Interface mutations in a nanobody against a PIN domain-containing protein

The site on this PIN domain-containing protein from Oxalobacteraceae poses a problem of mixed chemistry. Its helices and loops place nonpolar side chains beside both acidic and basic ones, so a binder must cover hydrophobic surface while leaving nearby charges either paired or exposed to water.

Target sequence: MSLVLFDSNILIDNLEGHAAAVIEIMHYRDAMISSITWVEIACKMDHAGVQRFKKFLADASIQVVHPDDDIMERAALIRGRSLKTPPKLPLLDCIIRATAEVHRRVVITRNPADFGGEGPMVRVPYEIVNGLAINIRPPAP

Starting nanobody: QLQLVESGGGLVQAGGSMRLSCAASRNIEFLTMGWHRQAPGKQRELVAKISFESTYYADSVKGRFTISRDNTKNTVYLQMNSLKVEDTAVYYCAASSIYNDGPYWGQGTQVTVSS

Backbone model:
């Protein structure tokens, strides 16, 4: 079972009750999200919503990871490379990607371009089209 | 797709009570759930909404209507007390994501308050 970092779209899909996201999140143990991702999700909630989101993360054993020196140095390298070779990655996405790289995590996302494209370290579990999950790719046992 | 199915509407005497239900096809815990109504020839108006523990009521129904939900049944309710003829409308359940998805609408249930 891979160690993973979830992008915001997977968590939002789960909070909105999409079964494909529920299955994906429940498959992994000791998953991570960036604190950037935490802010992106929580900023739309009221106080009660934030408390329920914190409980969800705790119940799912999802760790929130803050940038440290190693992460920020890696983010600078990722950003610098993207400035030379399109597409340019936004700085916040560089921090999220650096978090996954430093912690050796497979990124789970619906938008693989944000993380340098689909590959061994970037997994796309499903797509959402017209409110429906399609092209579902179950996680490895 | 999120589907919403209203029930509980019908004919009621002024001063009476009625409870509407809206069953959702998936988890509603992190959604904003609401009731809107549309009287003939009028625009659809928000009646009540609930998001987590926060509720909102239109001034015309405050003190008479109560929105609640049961997350284990994916169901939201509207308890309507002290009904007035002015409350006559089609009542629509609505759900929206706080992140860019929705609103999703039910097909509506008629409430008719007779004097």
């Amino acid at each position: 079972m891979s160690l993973v970092l979830f992008d915001s779209n997977i968590l939002i899909d789960n909070l909105e009750g999409h079964a494909a996201a529920v299955i994906e999140i429940m498959h992994y143990r000791d998953a991570m999200i960036s604190s950037i991702t935490w802010v992106e999700i929580a900023c739309k909630m009221d106080h009660a919503g934030v408390q329920r989101f914190k409980k969800f993360l705790a119940d799912a054993s999802i760790q929130v990871v803050h940038p440290d020196d190693d992460i920020m140095e890696r983010a600078a390298l990722i950003r610098g490379r993207s400035l030379k070779t399109p597409p340019k990655l936004p700085l916040l996405d560089c921090i999220i990607r650096a978090t996954a790289e430093v912690h050796r995590r497979v990124v789970i996302t619906r938008n693989p371009a944000d993380f340098g494209g689909e590959g061994p370290m970037v997994r796309v579990p499903y797509e959402i089209v017209n409110g429906l999950a399609i092209n579902i790719r179950p996680p490895a046992p | 797709q999120l589907q919403l199915v209203e029930s509980g509407g019908g004919l009621v005497q002024a001063g009476g009570s009625m409870r509407l239900s809206c069953a959702a096809s998936r988890n509603i815990e992190f959604l904003t759930m609401g009731w809107h109504r549309q009287a003939p020839g009028k625009q659809r108006e928000l009646v009540a909404k609930i998001s987590f523990e926060s509720t909102y009521y239109a001034d015309s129904v405050k003190g008479r209507f109560t929105i609640s939900r049961d997350n284990t049944k994916n169901t939201v309710y509207l308890q309507m007390n002290s009904l007035k003829v002015e409350d006559t409308a089609v009542y629509y359940c609505a759900a929206s994501s706080i992140y860019n998805d929705g609103p999703y609408w039910g097909q509506g249930t008629q409430v008719t308050v007779s004097s």

All structures and effects on binding described here are computed, and none is measured. Residues are numbered sequentially along each chain, without an antibody numbering scheme, and mutations are always in the binder.

Step 1 makes F52A in CDR2, removing a ring that rests against target G49. As modeled, the mutation appears to impair binding, and the variant has no reliable placement on the target. Glycine leaves the helix surface open to a large side chain, and alanine is probably too short to cover it.

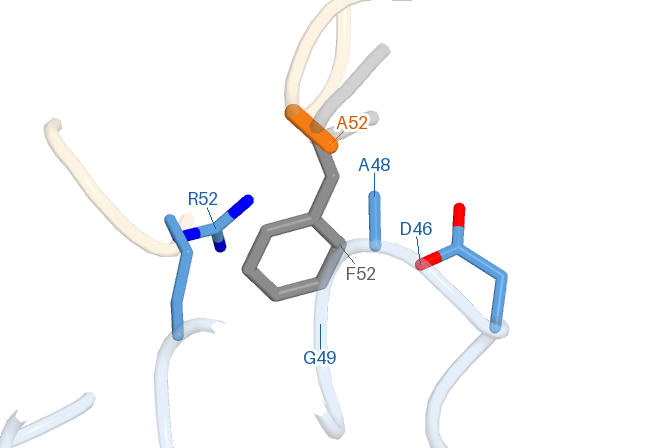
Binder mutation F52A near target D46, A48, G49 and R52, with the old side chain gray, the new one orange and target residues blue. Here and below, any dashes link polar atoms that lie close in one sampled model; some don't hold up in repeat predictions, and the text doesn't count them.

Step 2 combines N27Y, F52W and Y99H. Binder N27 grazes target E16 and G17, F52 meets target G49, and Y99 in CDR3 lies against target I12, I41 and K44, hydrogen bonding to the I41 backbone. The combination seems unfavorable to predicted binding. Its contacts are uncertain, and although histidine may cover the nonpolar patch less well, no single mutation can be blamed.

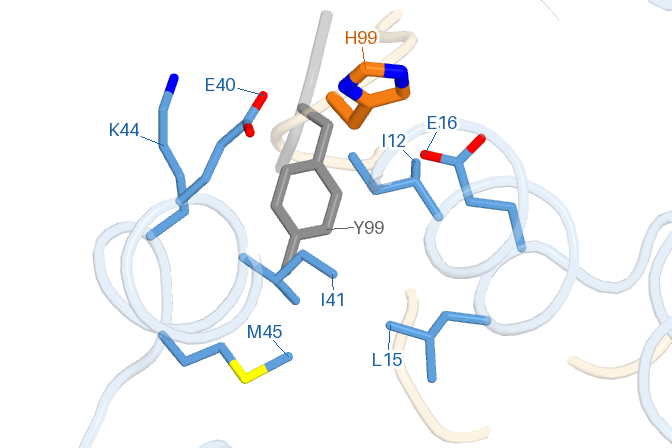
Y99H, laid onto the earlier pose, with target I12, I41, K44 and their neighbors.

Step 3 makes S54D, replacing a CDR2 serine that hydrogen bonds to target D46. This variant is predicted to bind worse than the starting design. No dependable structure emerges, but exchanging a hydroxyl for a carboxylate next to another carboxylate plausibly causes repulsion.

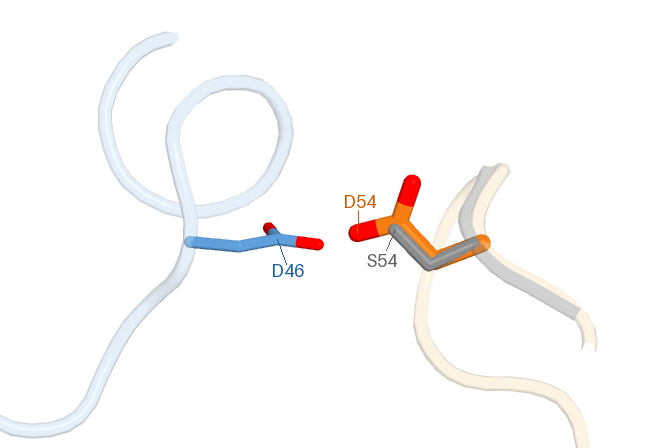
S54D, laid onto the earlier pose, with target D46.

Step 4 combines R26S, I98Q and D101Y. Binder R26 hydrogen bonds to the target E16 backbone and lies along target G17 and H18, while I98 touches target K44 and D101 sits near the like charge of target E16. The modeled set appears to weaken binding and leaves the orientation unresolved. Losing the arginine contacts may outweigh any relief of repulsion, though the effects cannot be separated.

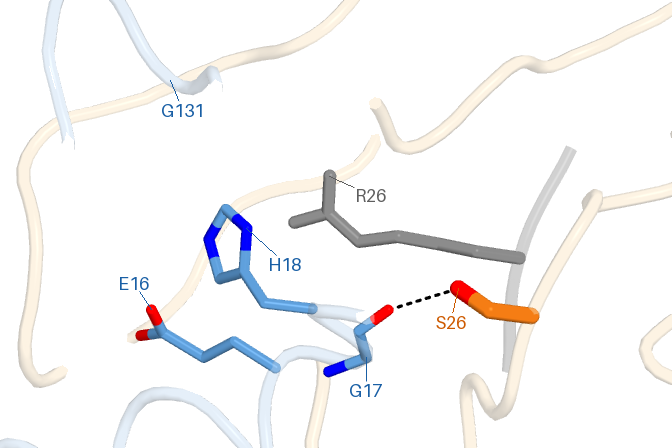
R26S with target E16, G17, H18 and G131.

Step 5 makes F30L in CDR1, where the phenylalanine sits among target L15, M45 and R52. Leucine seems unfavorable to computed binding. Its placement is uncertain, but it keeps the hydrophobic character, which suggests that the ring's size or flatness matters.

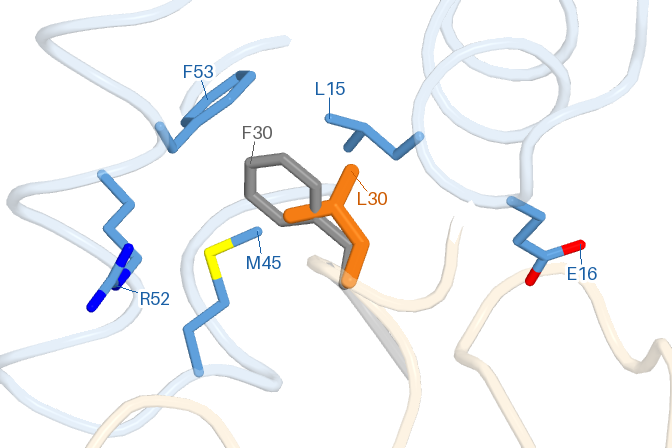
F30L, laid onto the earlier pose, with target L15, E16, M45, R52 and F53.

Step 6 makes F30K at the same contact with target L15, M45 and R52. The variant is predicted to bind worse than the start and adopts no clear binding mode. Lysine would probably bring a positive charge into nonpolar surroundings, close to the target arginine.

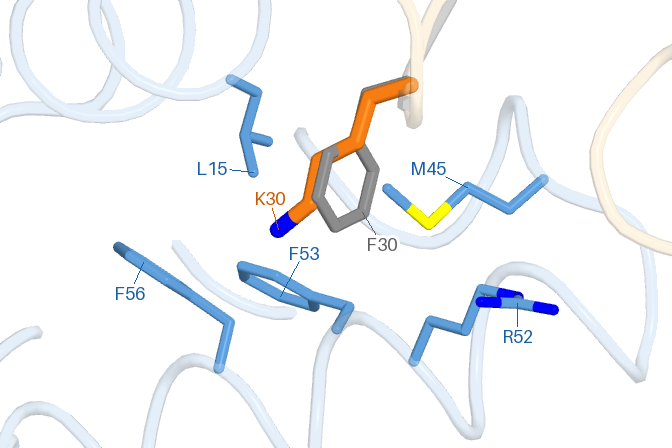
F30K, laid onto the earlier pose, with target L15, M45, R52, F53 and F56.

Step 7 makes F52N, putting an amide in place of the ring over target G49. In the model this appears to impair binding, and the complex is poorly defined. Like alanine, asparagine likely lacks the broad nonpolar face that suits this stretch of helix.

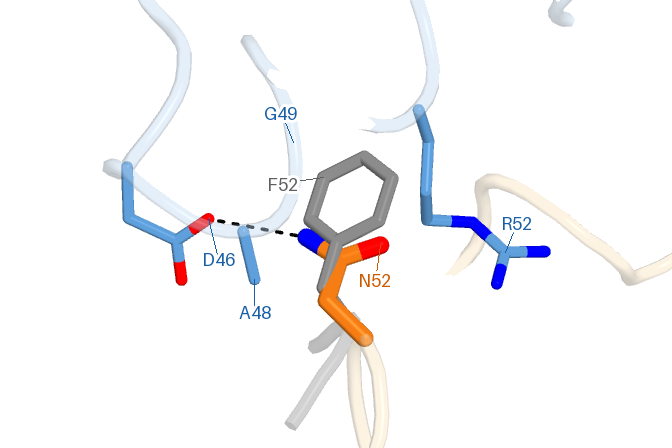
F52N with target D46, A48, G49 and R52.

Step 8 makes F30I, exchanging the ring against target L15, M45 and R52 for a branched side chain. The exchange seems unfavorable to predicted binding, with no trustworthy contacts to examine. Together with leucine, it suggests that hydrophobicity alone is insufficient here.

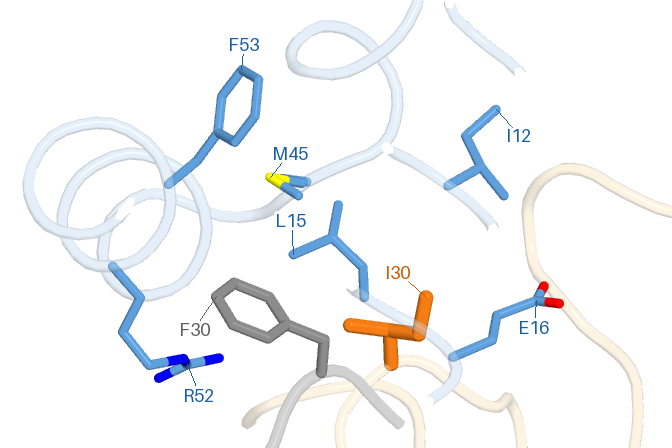
F30I with target L15, M45, R52 and their neighbors.

Step 9 combines F30W, S54K and S97D, altering that same ring and the serines that hydrogen bond to target D46 and E16, respectively. The variant is expected to bind worse and cannot be positioned reliably. Tryptophan may be too bulky, or aspartate may repel target E16, but neither is tested alone. The starting design remains the best so far.

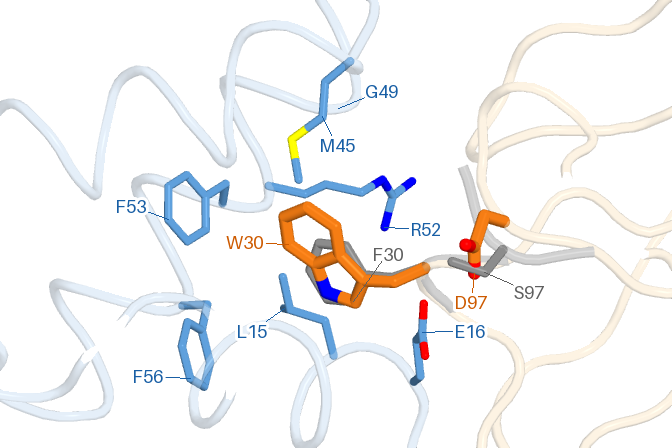
F30W and S97D, laid onto the earlier pose, with target L15, E16, M45, R52 and their neighbors.

Step 10 makes L31F at a CDR1 residue that leans on target E16. The modeled mutation appears to enhance binding and is carried forward. Binder F31 still meets E16, while the contacts of binder F30 with target R52 and binder E53 with target A48 disappear. The ring may cover the glutamate's methylene groups more fully, but the contacts do not clearly explain the gain.

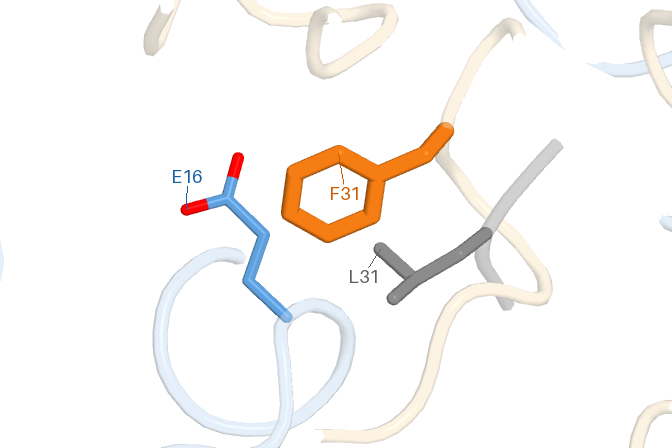
L31F with target E16.

Step 11 makes S97V, removing a CDR3 hydroxyl that hydrogen bonds to target E16. Placed in the best design so far, it seems strongly unfavorable to predicted binding, and no credible complex results. Valine's side chain cannot donate a hydrogen bond, so it probably leaves a partly buried carboxylate short of a partner.

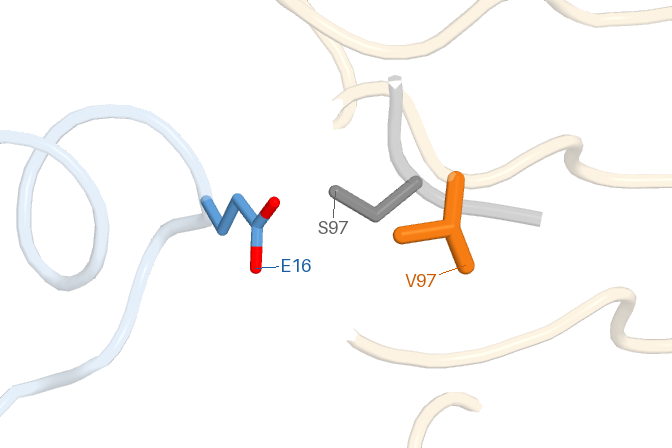
S97V with target E16.

Step 12 makes Y99W. The tyrosine now touches target I12, L15, I41 and K44 and hydrogen bonds to the I41 backbone. The variant is predicted to bind better and becomes the best design so far. Tryptophan keeps these interactions and also reaches target E16 and M45. Elsewhere, binder R26 gains contact with target H18, and binder I98 with target M45. The larger indole likely fills the space between the helices more completely while still offering a hydrogen bond donor.

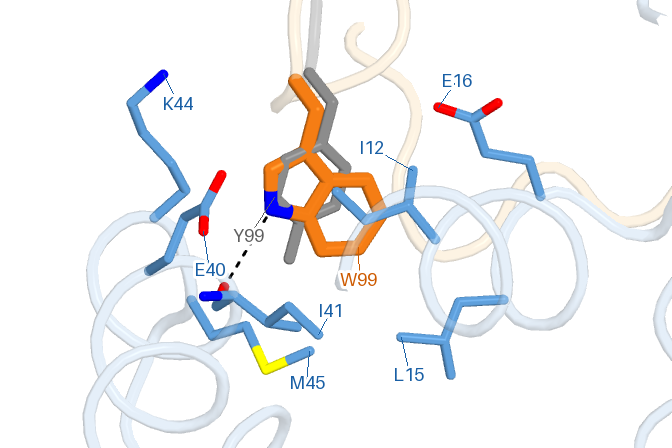
Y99W with target I12, L15, E16, E40, I41, K44 and M45.

Step 13 combines E53D, I98R and P103T. Binder E53 lies near the like charge of target D46, I98 touches target K44 and M45 and has a backbone hydrogen bond with K44, and P103 makes no persistent contact. As modeled, the set appears to enhance binding greatly, and all three mutations are kept.

Binder D53 forms a salt bridge with target R52, R98 retains only the backbone bond, and T103 still has no stable partner. Binder F30 and F52 both settle against target R52, and F52 also meets target G49. Packing is lost between binder E29, F52 and S97 and target R52, D46 and E16, respectively. Trading repulsion for attraction at position 53 is a plausible explanation, although no variant isolates it.

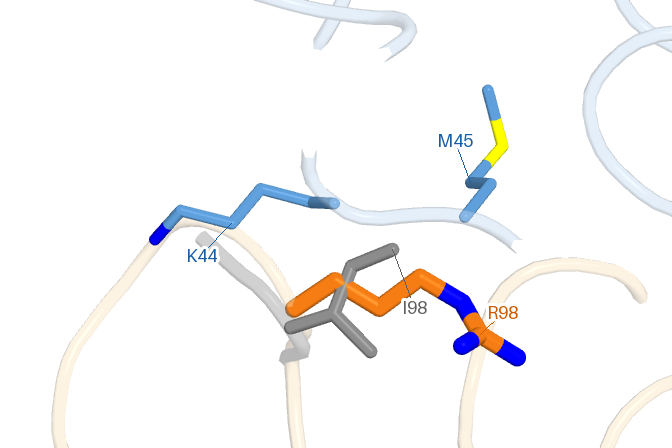
I98R with target K44 and M45.

Step 14 repeats F30L in this new background, where the ring again touches target L15, M45 and R52. The mutation seems highly unfavorable to computed binding, and the variant's position is uncertain. The improvements elsewhere apparently do not replace the packing that phenylalanine provides.

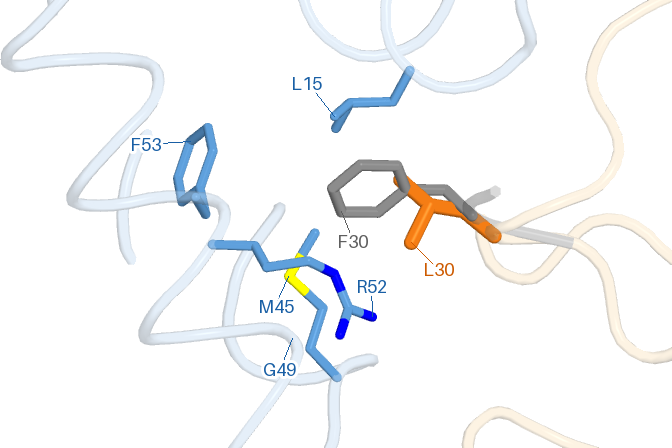
F30L with target L15, M45, G49, R52 and F53.

Step 15 combines R26M, S51K and R98E. Binder R26 lies along target G17 and H18 and hydrogen bonds to H18 and the E16 backbone, S51 only brushes target D46, and R98 has its backbone bond with target K44. The variant is predicted to bind far worse than the best design so far.

Binder M26 keeps the packing without the hydrogen bonds, and binder Q1 loses its backbone bond to target G131. Binder K51 bonds to the target K44 backbone, while E98 keeps its bond and adds packing there. Binder E29, F52 and D53 gain contact with target R52, D46 and A48, respectively. The lost hydrogen bonds may outweigh these additions, but the cause cannot be assigned to one mutation.

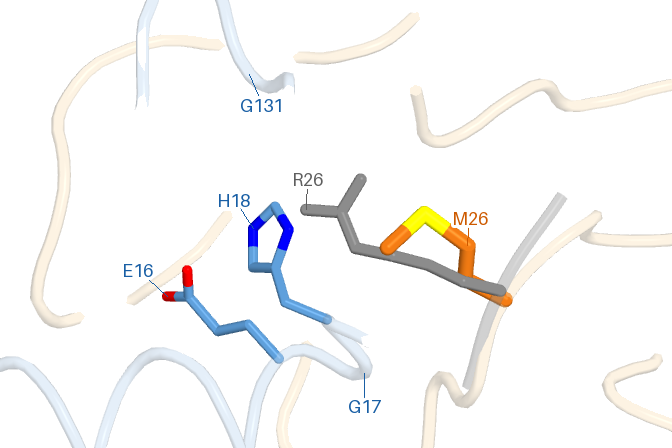
R26M with target E16, G17, H18 and G131.

Step 16 makes W99Y, restoring tyrosine where tryptophan spans target I12, L15, E16, I41, K44 and M45. The modeled reversal appears to impair binding severely. Tyrosine keeps the bond to the target I41 backbone but loses L15, E16 and M45, and new packing of binder R98 against target K44 does not compensate. This supports the inference that the indole's wider coverage matters.

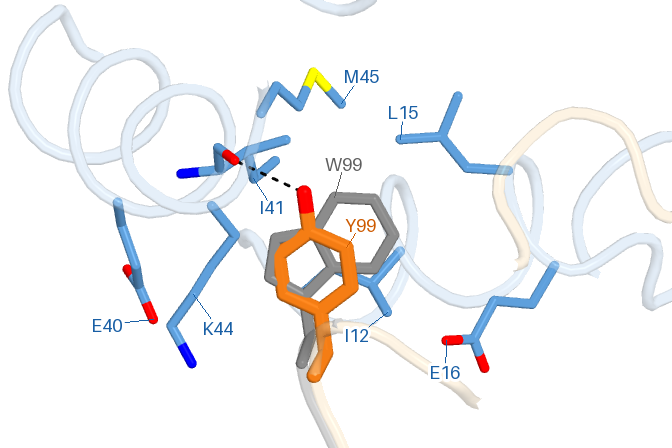
W99Y with target I12, L15, E16, E40, I41, K44 and M45.

The best design overall comes from step 13 and carries L31F, E53D, I98R, Y99W and P103T. It is predicted to bind far better than the start, through a confidently modeled interface.

Final nanobody: QLQLVESGGGLVQAGGSMRLSCAASRNIEFFTMGWHRQAPGKQRELVAKISFDSTYYADSVKGRFTISRDNTKNTVYLQMNSLKVEDTAVYYCAASSRWNDGTYWGQGTQVTVSS

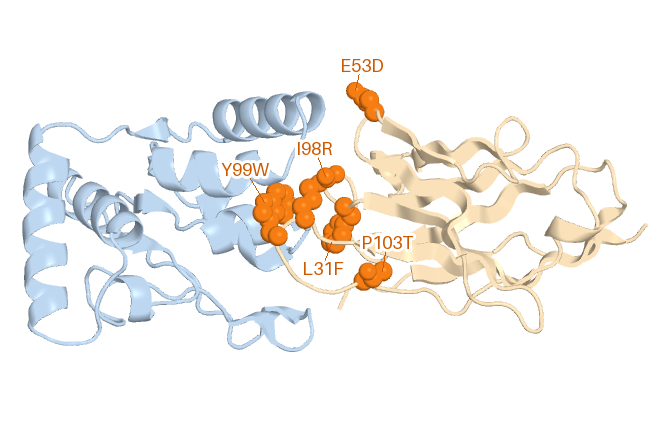
The whole final complex, with the target pale blue, the binder pale orange and side chains that differ from the start as orange spheres.

The predictions favor a binder with an aromatic center. Tryptophan at position 99 covers the patch around target I12, L15, I41 and M45 while bonding to the backbone. Phenylalanine suits position 30 against target L15, M45 and R52, position 31 against target E16, and position 52 against target M45, G49 and R52.

Around these rings, the favored design pairs the target's polar groups. Binder S97 and N100 hydrogen bond to target E16, binder E29 and D53 form salt bridges with target R52, and binder R26 bonds to target E16 and H18. Support for R26 and D53 comes only from combined mutations, and E29 and N100 are untested. The predictions argue against aliphatic or charged replacements at position 30, small side chains at 52, an acid at 54 beside target D46, loss of the hydroxyl at 97 and a smaller ring at 99.